User: The target is an FAD/NAD(P)-binding domain-containing protein from Streptosporangiaceae.

Target sequence: MQHFDVAIIGGGPAGLTAAMALSRSLRRVVVLDSVRPPRNVFAKEVHGIVGLDGVSPGEYRRRAWDDLKKYGMAELHEVTGTDVTPGPEDGFTVTAEDSRPMWARRVLLTAGMVDVHPEIEGFGECWGKTVIHCPLCLGWENRDRTWGVVTGDPEFAATAAAGFSAWSDDVIVLTDGATPAGEWGGAAVVEGKIRRLHHIGGDLRAVELADGTVIDRQTLLWQLDQRPVPLIAHLAEHRGLAMDEDGYVEVDGSFRTSVPGVYAAGDLVTEAQAAVESAAGGSGAAFQIIADTGRPSGPSPVGYPSAAQP

Starting minibinder sequence: KARVYFKGKKLAGVPVSKDPLDLLAEVVRYIKENEKEKDSTSDEEVEYDGKTLKIRVTVKNNIVTVKLLD

The two are predicted to dock like this:
């Protein structure tokens, strides 16, 4: 059984950044990255990571692996993790599809969340371009357009309409079938279930409601329902991994989960799901693992260049 | 490229579509660019490649919506 200091479940910004921090701390790391497409496969560019702004998600991941290779401390296994169970010496047995079990002293969960796409025509074409989840990620690209904020929560709607005025002077709320109750803070609200998005090549032109009403919008801010990947759902159901009331993995202020020795970071633990935020979480979790474990189990000497002598 | 007229004015840049609701997006945009200042509901007509479509235009709180009528 192969042994690691840390097994990282997920190869996105949080997982890759954690792998970097751990590798530079002489920890042996395995990253399990599913063969399934990453969450942002529909996005054309990654924004907000200084030095890499505008690179494709694939280019970001490729550059990250090139960086990690120079330290010789990290392995990438392109497999889908299936379980994390208690192992010897207060470590863990990590299993994956079509892979032998491995042991890790600590586990970091960075698998992210799966967005539940509404089954409406035009959504897939617009998602990650003019239908966005985060104004910090794609607000610049959608500036000076007409925006719709899709929400049934009047407090979020009121805050969003005021807060997004930097990007758009024409922001309305679309309730997507929810019936507004109470005050919406003066936000302009349109009721009705969204049936179809009208677009040209993913460039949103209008929203069609179920009753046939058409409203011109050029951008939608749409925080979709999210669910964890099957491994996380399994750990929540069978392994004592606590989820918070919003469906994210519950962590303390130091990225520790309800399972001692298991940490979580990135999109899995927060609504704040910009790539740079996820990367920062991964780094923070790595530093906490280092603090909690102290001495590494030792690096492999094979293929690891010495800093002392050529 | 569809020939679309609303109140006698040709709407530019309207793509040909099998779904008449696609052209209504351009009608909404035209109405917004020539804004009505007052909340209103009116029934109007759109000429689309020789066909007449009946629509309902609603302006409420500076939001313009359009609905295709039978």
């Amino acid at each position: 059984m192969q042994h690691f200091d840390v097994a990282i479940i997920g190869g996105g910004p949080a997982g890759l950044t954690a792998a970097m921090a751990l590798s530079r701390s002489l920890r042996r790391v395995v990253v399990l990255d599913s063969v399934r497409p990453p969450r942002n496969v529909f996005a054309k560019e990654v924004h907000g990571i200084v030095g890499l702004d505008g690179v494709s998600p694939g280019e970001y991941r490729r550059r990250a692996w090139d960086d990690l290779k120079k330290y010789g401390m990290a392995e990438l296994h392109e497999v889908t993790g299936t379980d994390v169970t208690p192992g010897p010496e207060d470590g863990f047995t990590v299993t994956a599809e079509d892979s032998r079990p491995m042991w890790a002293r600590r586990v970091l969960l960075t698998a992210g969340m799966v967005d539940v796409h509404p089954e409406i025509e035009g959504f897939g074409e617009c998602w990650g371009k003019t239908v966005i989840h985060c104004p910090l990620c794609l607000g610049w690209e959608n500036r000076d357009r007409t925006w719709g904020v899709v929400t049934g929560d009047p407090e979020f709607a009121a805050t969003a309409a005021a807060g997004f005025s930097a990007w758009s002077d024409d922001v309305i709320v679309l309730t997507d079938g929810a019936t507004p109750a109470g005050e919406w803070g003066g936000a302009a609200v349109v009721e009705g279930k969204i049936r179809r998005l009208h677009h040209i090549g993913g460039d949103l032109r209008a929203v069609e409601l179920a009753d046939g009403t058409v409203i011109d919008r050029q951008t939608l801010l749409w925080q979709l329902d999210q669910r964890p990947v099957p491994l996380i759902a399994h750990l929540a159901e069978h392994r004592g991994l606590a989820m918070d009331e919003d469906g994210y993995v519950e962590v303390d202020g130091s990225f520790r989960t309800s399972v001692p020795g298991v940490y979580a970071a990135g999109d899995l633990v927060t609504e704040a799901q910009a790539a740079v935020e996820s990367a920062a979480g991964g780094s923070g979790a790595a530093f906490q693992i280092i603090a909690d474990t102290g001495r590494p189990s030792g690096p492999s000497p094979v293929g690891y260049p010495s800093a002392a002598q050529p | 490229k569809a020939r679309v007229y609303f109140k006698g004015k040709k709407l530019a840049g309207v793509p040909v579509s099998k779904d008449p609701l696609d052209l209504l997006a351009e009608v909404v945009r035209y109405i917004k660019e020539n804004e009505k200042e007052k909340d209103s509901t009116s029934d109007e007509e759109v000429e689309y490649d020789g066909k007449t479509l009946k629509i309902r235009v609603t302006v409420k709180n500076n939001i313009v919506t359009v609905k295709l009528l039978d």

All structures and effects discussed here are a model's predictions, plausible but untested by experiment.

What happens if the binder gets D to L at position 19, D to G at 22 and A to M at 25?

Expert: The predicted effect is strongly negative. Originally, D19 and D22 form salt bridges with target R196, D22 hydrogen-bonds to target H198, and A25 rests against target R205. The variant has no reliable docked position. Losing the acids may be responsible, but the mutations cannot be judged separately. The starting design remains the reference, meaning the best so far.

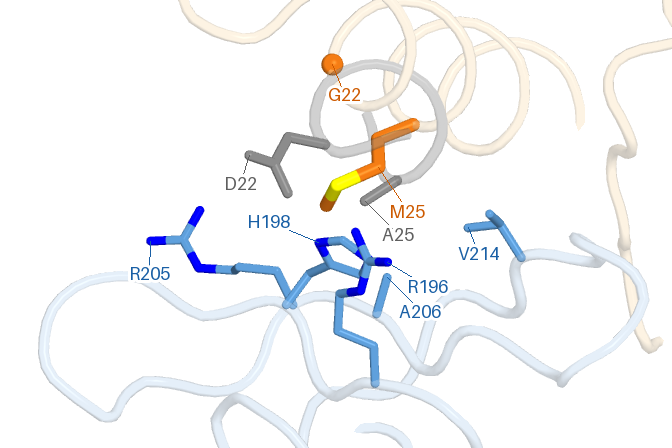
Binder A to M at 25 and D to G at 22 near target R196, H198 and R205, with old side chains gray, new ones orange and target residues blue. In every panel, a dashed line is a polar contact in that particular model; the discussion ignores those that don't recur across predictions.

User: What about L to T at position 21?

Expert: This variant is more likely to bind, by the model, and becomes the reference. In the binder's first helix, L21 packs against target E208, whereas T21 only grazes target R196, H198 and E208. Binder R29 gains packing on target D216, while binder K32 loses its salt bridge there. A small polar residue may suit these charged surroundings, though the contacts offer no clear explanation.

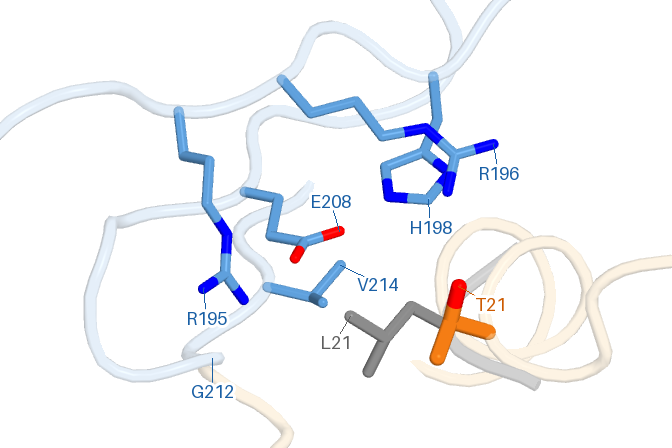
L to T at position 21, with target R196, H198 and E208.

User: And E to A at position 26?

Expert: The predicted effect is sharply negative, so the reference stands. Helix residue E26 forms a salt bridge with target R205, while alanine makes no lasting contact. Binder R29 also stops packing on target D216. The charge pair probably helps anchor the helix.

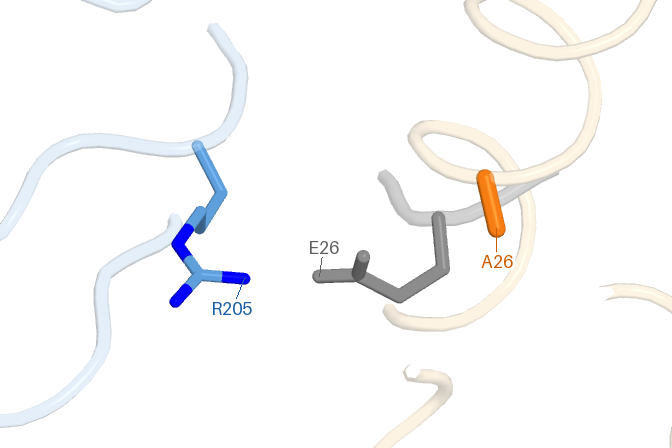
E to A at position 26, with target R205.

User: How about E to Q at position 26, N to R at 61 and V to N at 66?

Expert: Together they make the binder far less likely to bind, by the model, and are dropped. In the reference, E26 pairs with target R205, loop residue N61 brushes target A188, and V66, in the third strand, shares a backbone hydrogen bond with target V214. The model cannot place the variant with confidence. Neutralizing E26 is a plausible cause, given the alanine result, but the other mutations may contribute.

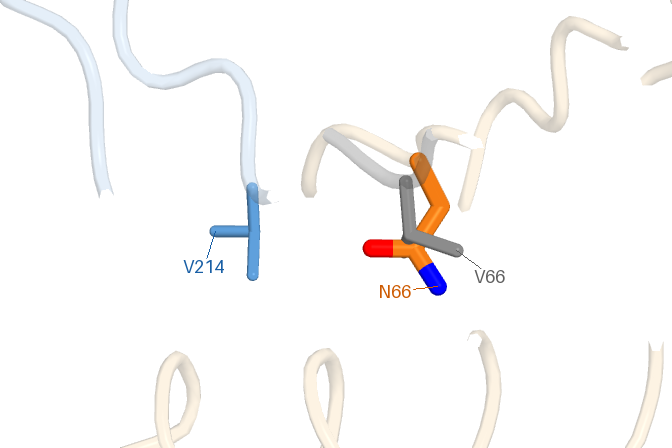
V to N at position 66, with target V214.

User: What does K to R at position 67 do?

Expert: The predicted effect is about neutral, and lysine stays. K67, on the third strand, hydrogen-bonds to the backbone of target D211, while arginine only skims target G212 and T213. That bond seems dispensable, at least when the positive charge remains.

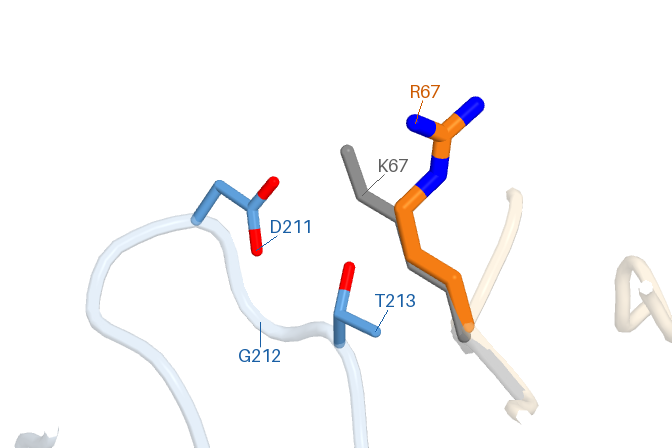
K to R at position 67, with target D211, G212 and T213.

User: Suppose we combine D to S at position 22, A to S at 25 and R to K at 29?

Expert: By the model, this variant is much less likely to bind, and it is set aside. In the reference helix, D22 engages target R196 and H198, A25 packs on target H198 and R205, and R29 lies against target R205, D216 and Q218, forming a salt bridge with D216. No dependable arrangement emerges for the variant, and no single mutation can be blamed.

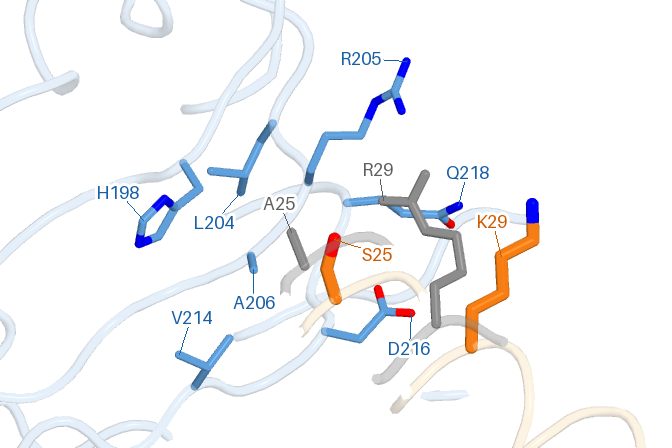
A to S at 25 and R to K at 29, with target H198, R205, D216 and Q218.

User: What about K to M at position 67?

Expert: Here the predicted effect is strongly negative, so K67 is kept. Methionine packs on target T213 but gives up the hydrogen bond to target D211, and binder R29 loses its packing on target D216. Arginine also lacks that bond yet is tolerated, suggesting that positive charge near the acidic D211 is what matters.

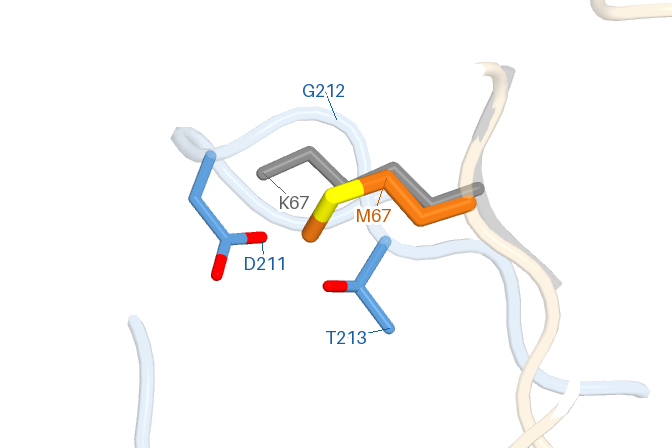
K to M at position 67, with target D211, G212 and T213.

User: And K to R at position 32?

Expert: The predicted effect is positive, making this the new reference. Helix residue K32 forms a salt bridge with target D170. Arginine keeps it, adds one with target D216, and packs on D216 and target T146, while binder V28 gains contact with target V214. Arginine's broad charged tip probably spans the acids better, despite the nearby positive charge of target R217.

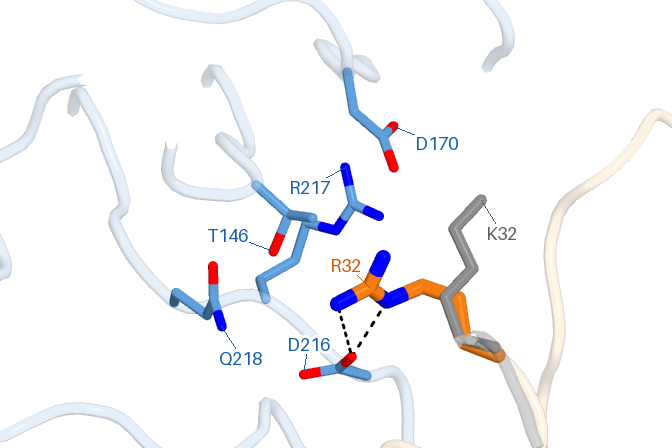
K to R at position 32, with target T146, D170, D216 and R217.

User: How does V to E at position 28 fare?

Expert: It leaves the binder far less likely to bind, by the model, and is not kept. V28 packs from the helix onto target V214, I215 and D216, whereas the variant finds no convincing placement. Glutamate would presumably bury a charge against hydrophobic residues and repel D216.

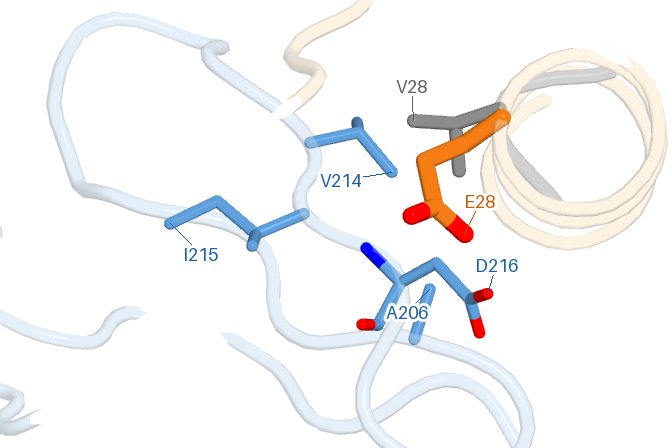
V to E at position 28, overlaid on the reference pose, with target V214, I215 and D216.

User: What about L to I at position 24?

Expert: The model predicts essentially no change, so the reference holds. Both side chains pack from the helix onto target V214, as suits their similar size and hydrophobicity. Binder R29 loses packing on target R205 and Q218 at little apparent cost.

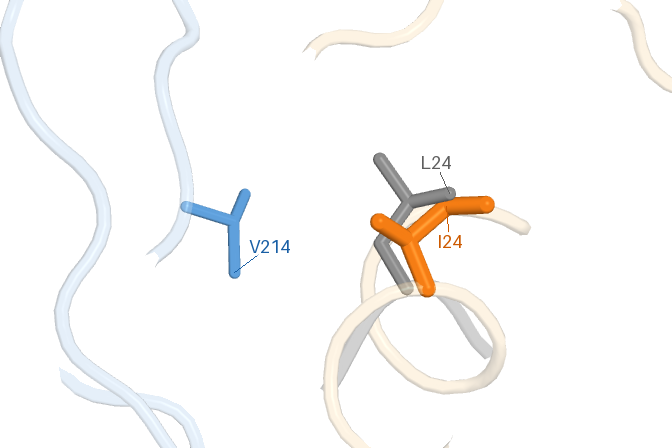
L to I at position 24, with target V214.

User: And R to E at position 29?

Expert: The predicted effect is negative, and R29 stays. Although close to the like-charged target R205, arginine hydrogen-bonds to the backbone of target L204 and R205 and forms a salt bridge with target D216. Glutamate trades these for a salt bridge with R205. Elsewhere, binder T21 and K67 gain contacts, but binder P15 loses target I200 and binder D22 loses target H198. Arginine's wider reach seems to outweigh the repulsion.

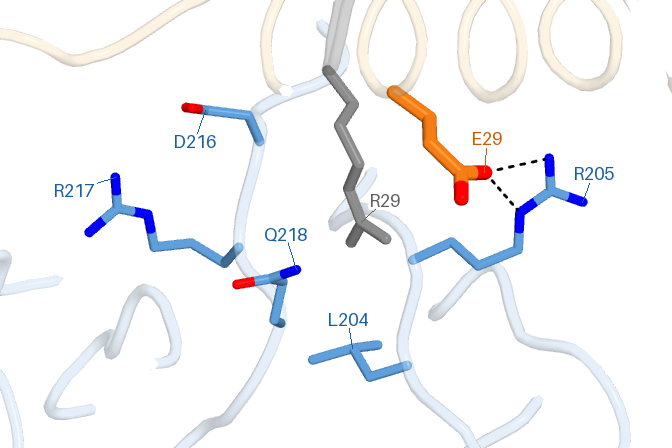
R to E at position 29, with target L204, R205, D216 and Q218.

User: What happens with T to Y at position 21, L to I at 24 and V to A at 66?

Expert: The combination is more likely to bind, by the model, and all three mutations enter the reference. T21 hydrogen-bonds to target R196 in the preceding reference, whereas tyrosine lies across target H198, E208, G212 and V214. I24 still packs on V214, and A66 keeps the backbone bond to it. Binder K67 gains a salt bridge with target D211, while binder D22 loses its bridge with R196, and binder A25 and V28 lose some packing. The ring's broad coverage may explain the gain, but its contribution is not isolated.

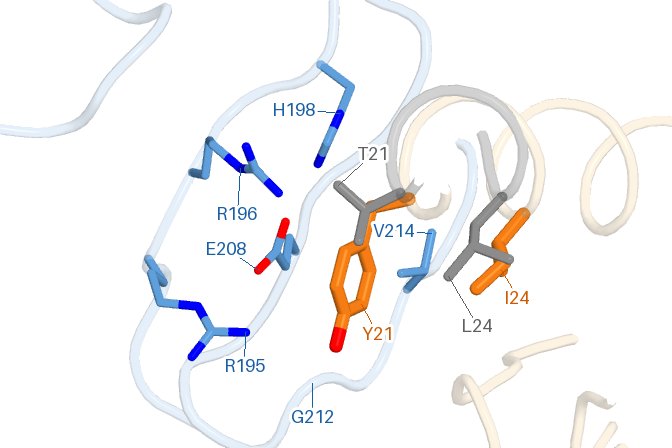
T to Y at 21 and L to I at 24, with target R196, H198, E208, G212 and V214.

User: What about I to Y at position 24?

Expert: The predicted effect is heavily negative, so I24 remains. Isoleucine packs on target V214, but tyrosine holds no stable contact. Binder D22 loses its hydrogen bond to target H198, though binder R29 gains one to the backbone of target R205. The ring is probably too bulky for a spot that accepts leucine or isoleucine.

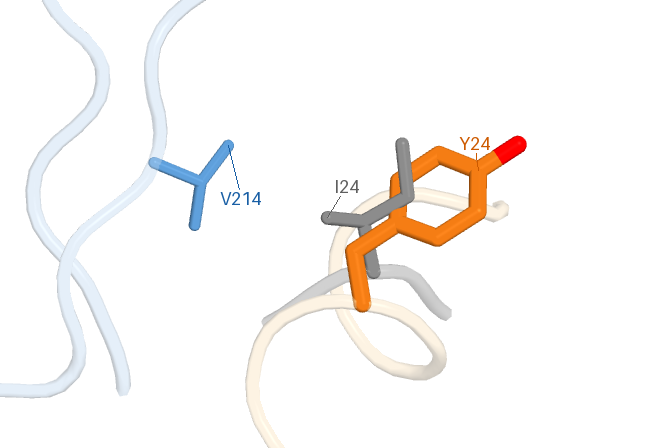
I to Y at position 24, with target V214.

User: And A to F at position 25?

Expert: That variant is much less likely to bind, by the model, and is discarded. A25 lightly touches target A206, V214 and D216. Phenylalanine packs on target H198, R205 and A206, but the salt bridges from binder E26 to target R205 and binder K67 to target D211 disappear. The ring may wedge the surfaces out of alignment.

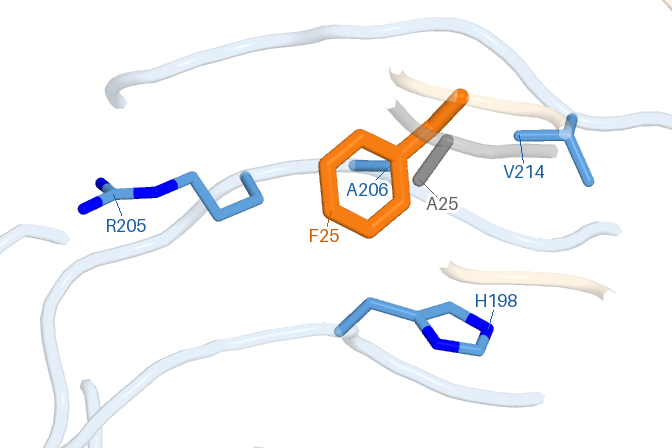
A to F at position 25, with target H198, R205, A206 and V214.

User: What does V to S at position 64 do?

Expert: The predicted effect is negligible, and valine is retained. On the third strand, V64 just reaches target V214 and I215, and serine grazes only I215, while binder R32 gains packing on target T146. This side chain appears to contribute little to the interface.

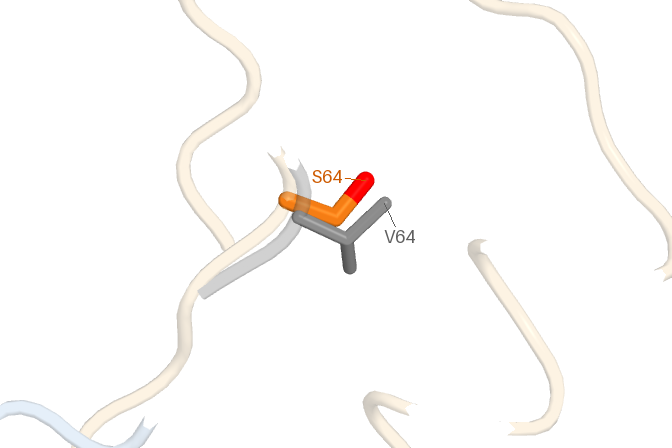
V to S at position 64.

User: Which design is best overall, and what does this target want?

Expert: The best has L to Y at position 21, L to I at 24, K to R at 32 and V to A at 66. By the model, it is far more likely to bind than the starting design, and its interface is confidently predicted.

Final sequence: KARVYFKGKKLAGVPVSKDPYDLIAEVVRYIRENEKEKDSTSDEEVEYDGKTLKIRVTVKNNIVTAKLLD

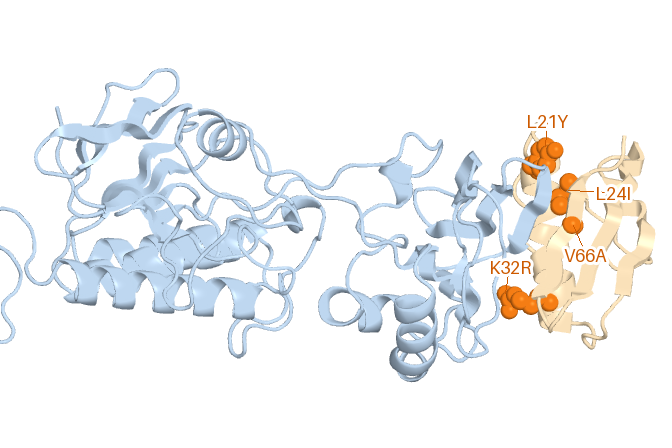
The final complex, with the target pale blue, the binder pale orange and side chains differing from the start as orange spheres.

The predictions favor a helix and a strand meeting around target V214. On the helix, they favor leucine or isoleucine at 24, a compact hydrophobic residue at 28 and a small one at 25. Y21 covers the patch from target H198 to V214, though it appears only alongside other mutations. On the strand, position 66 bonds to V214 through its backbone, I63 packs on target I172, A188 and V190, and T65 on target T213 and I215.

Around this core, the model favors glutamate at 26 for target R205, arginines at 29 and 32 near target D216, and a positive charge at 67 near target D211. Binder D19 and D22 engage target R196 and H198, though neither is mutated alone. The predictions argue against aromatic rings at 24 or 25, acids at 28 or 29, and removing the charge at 26 or 67.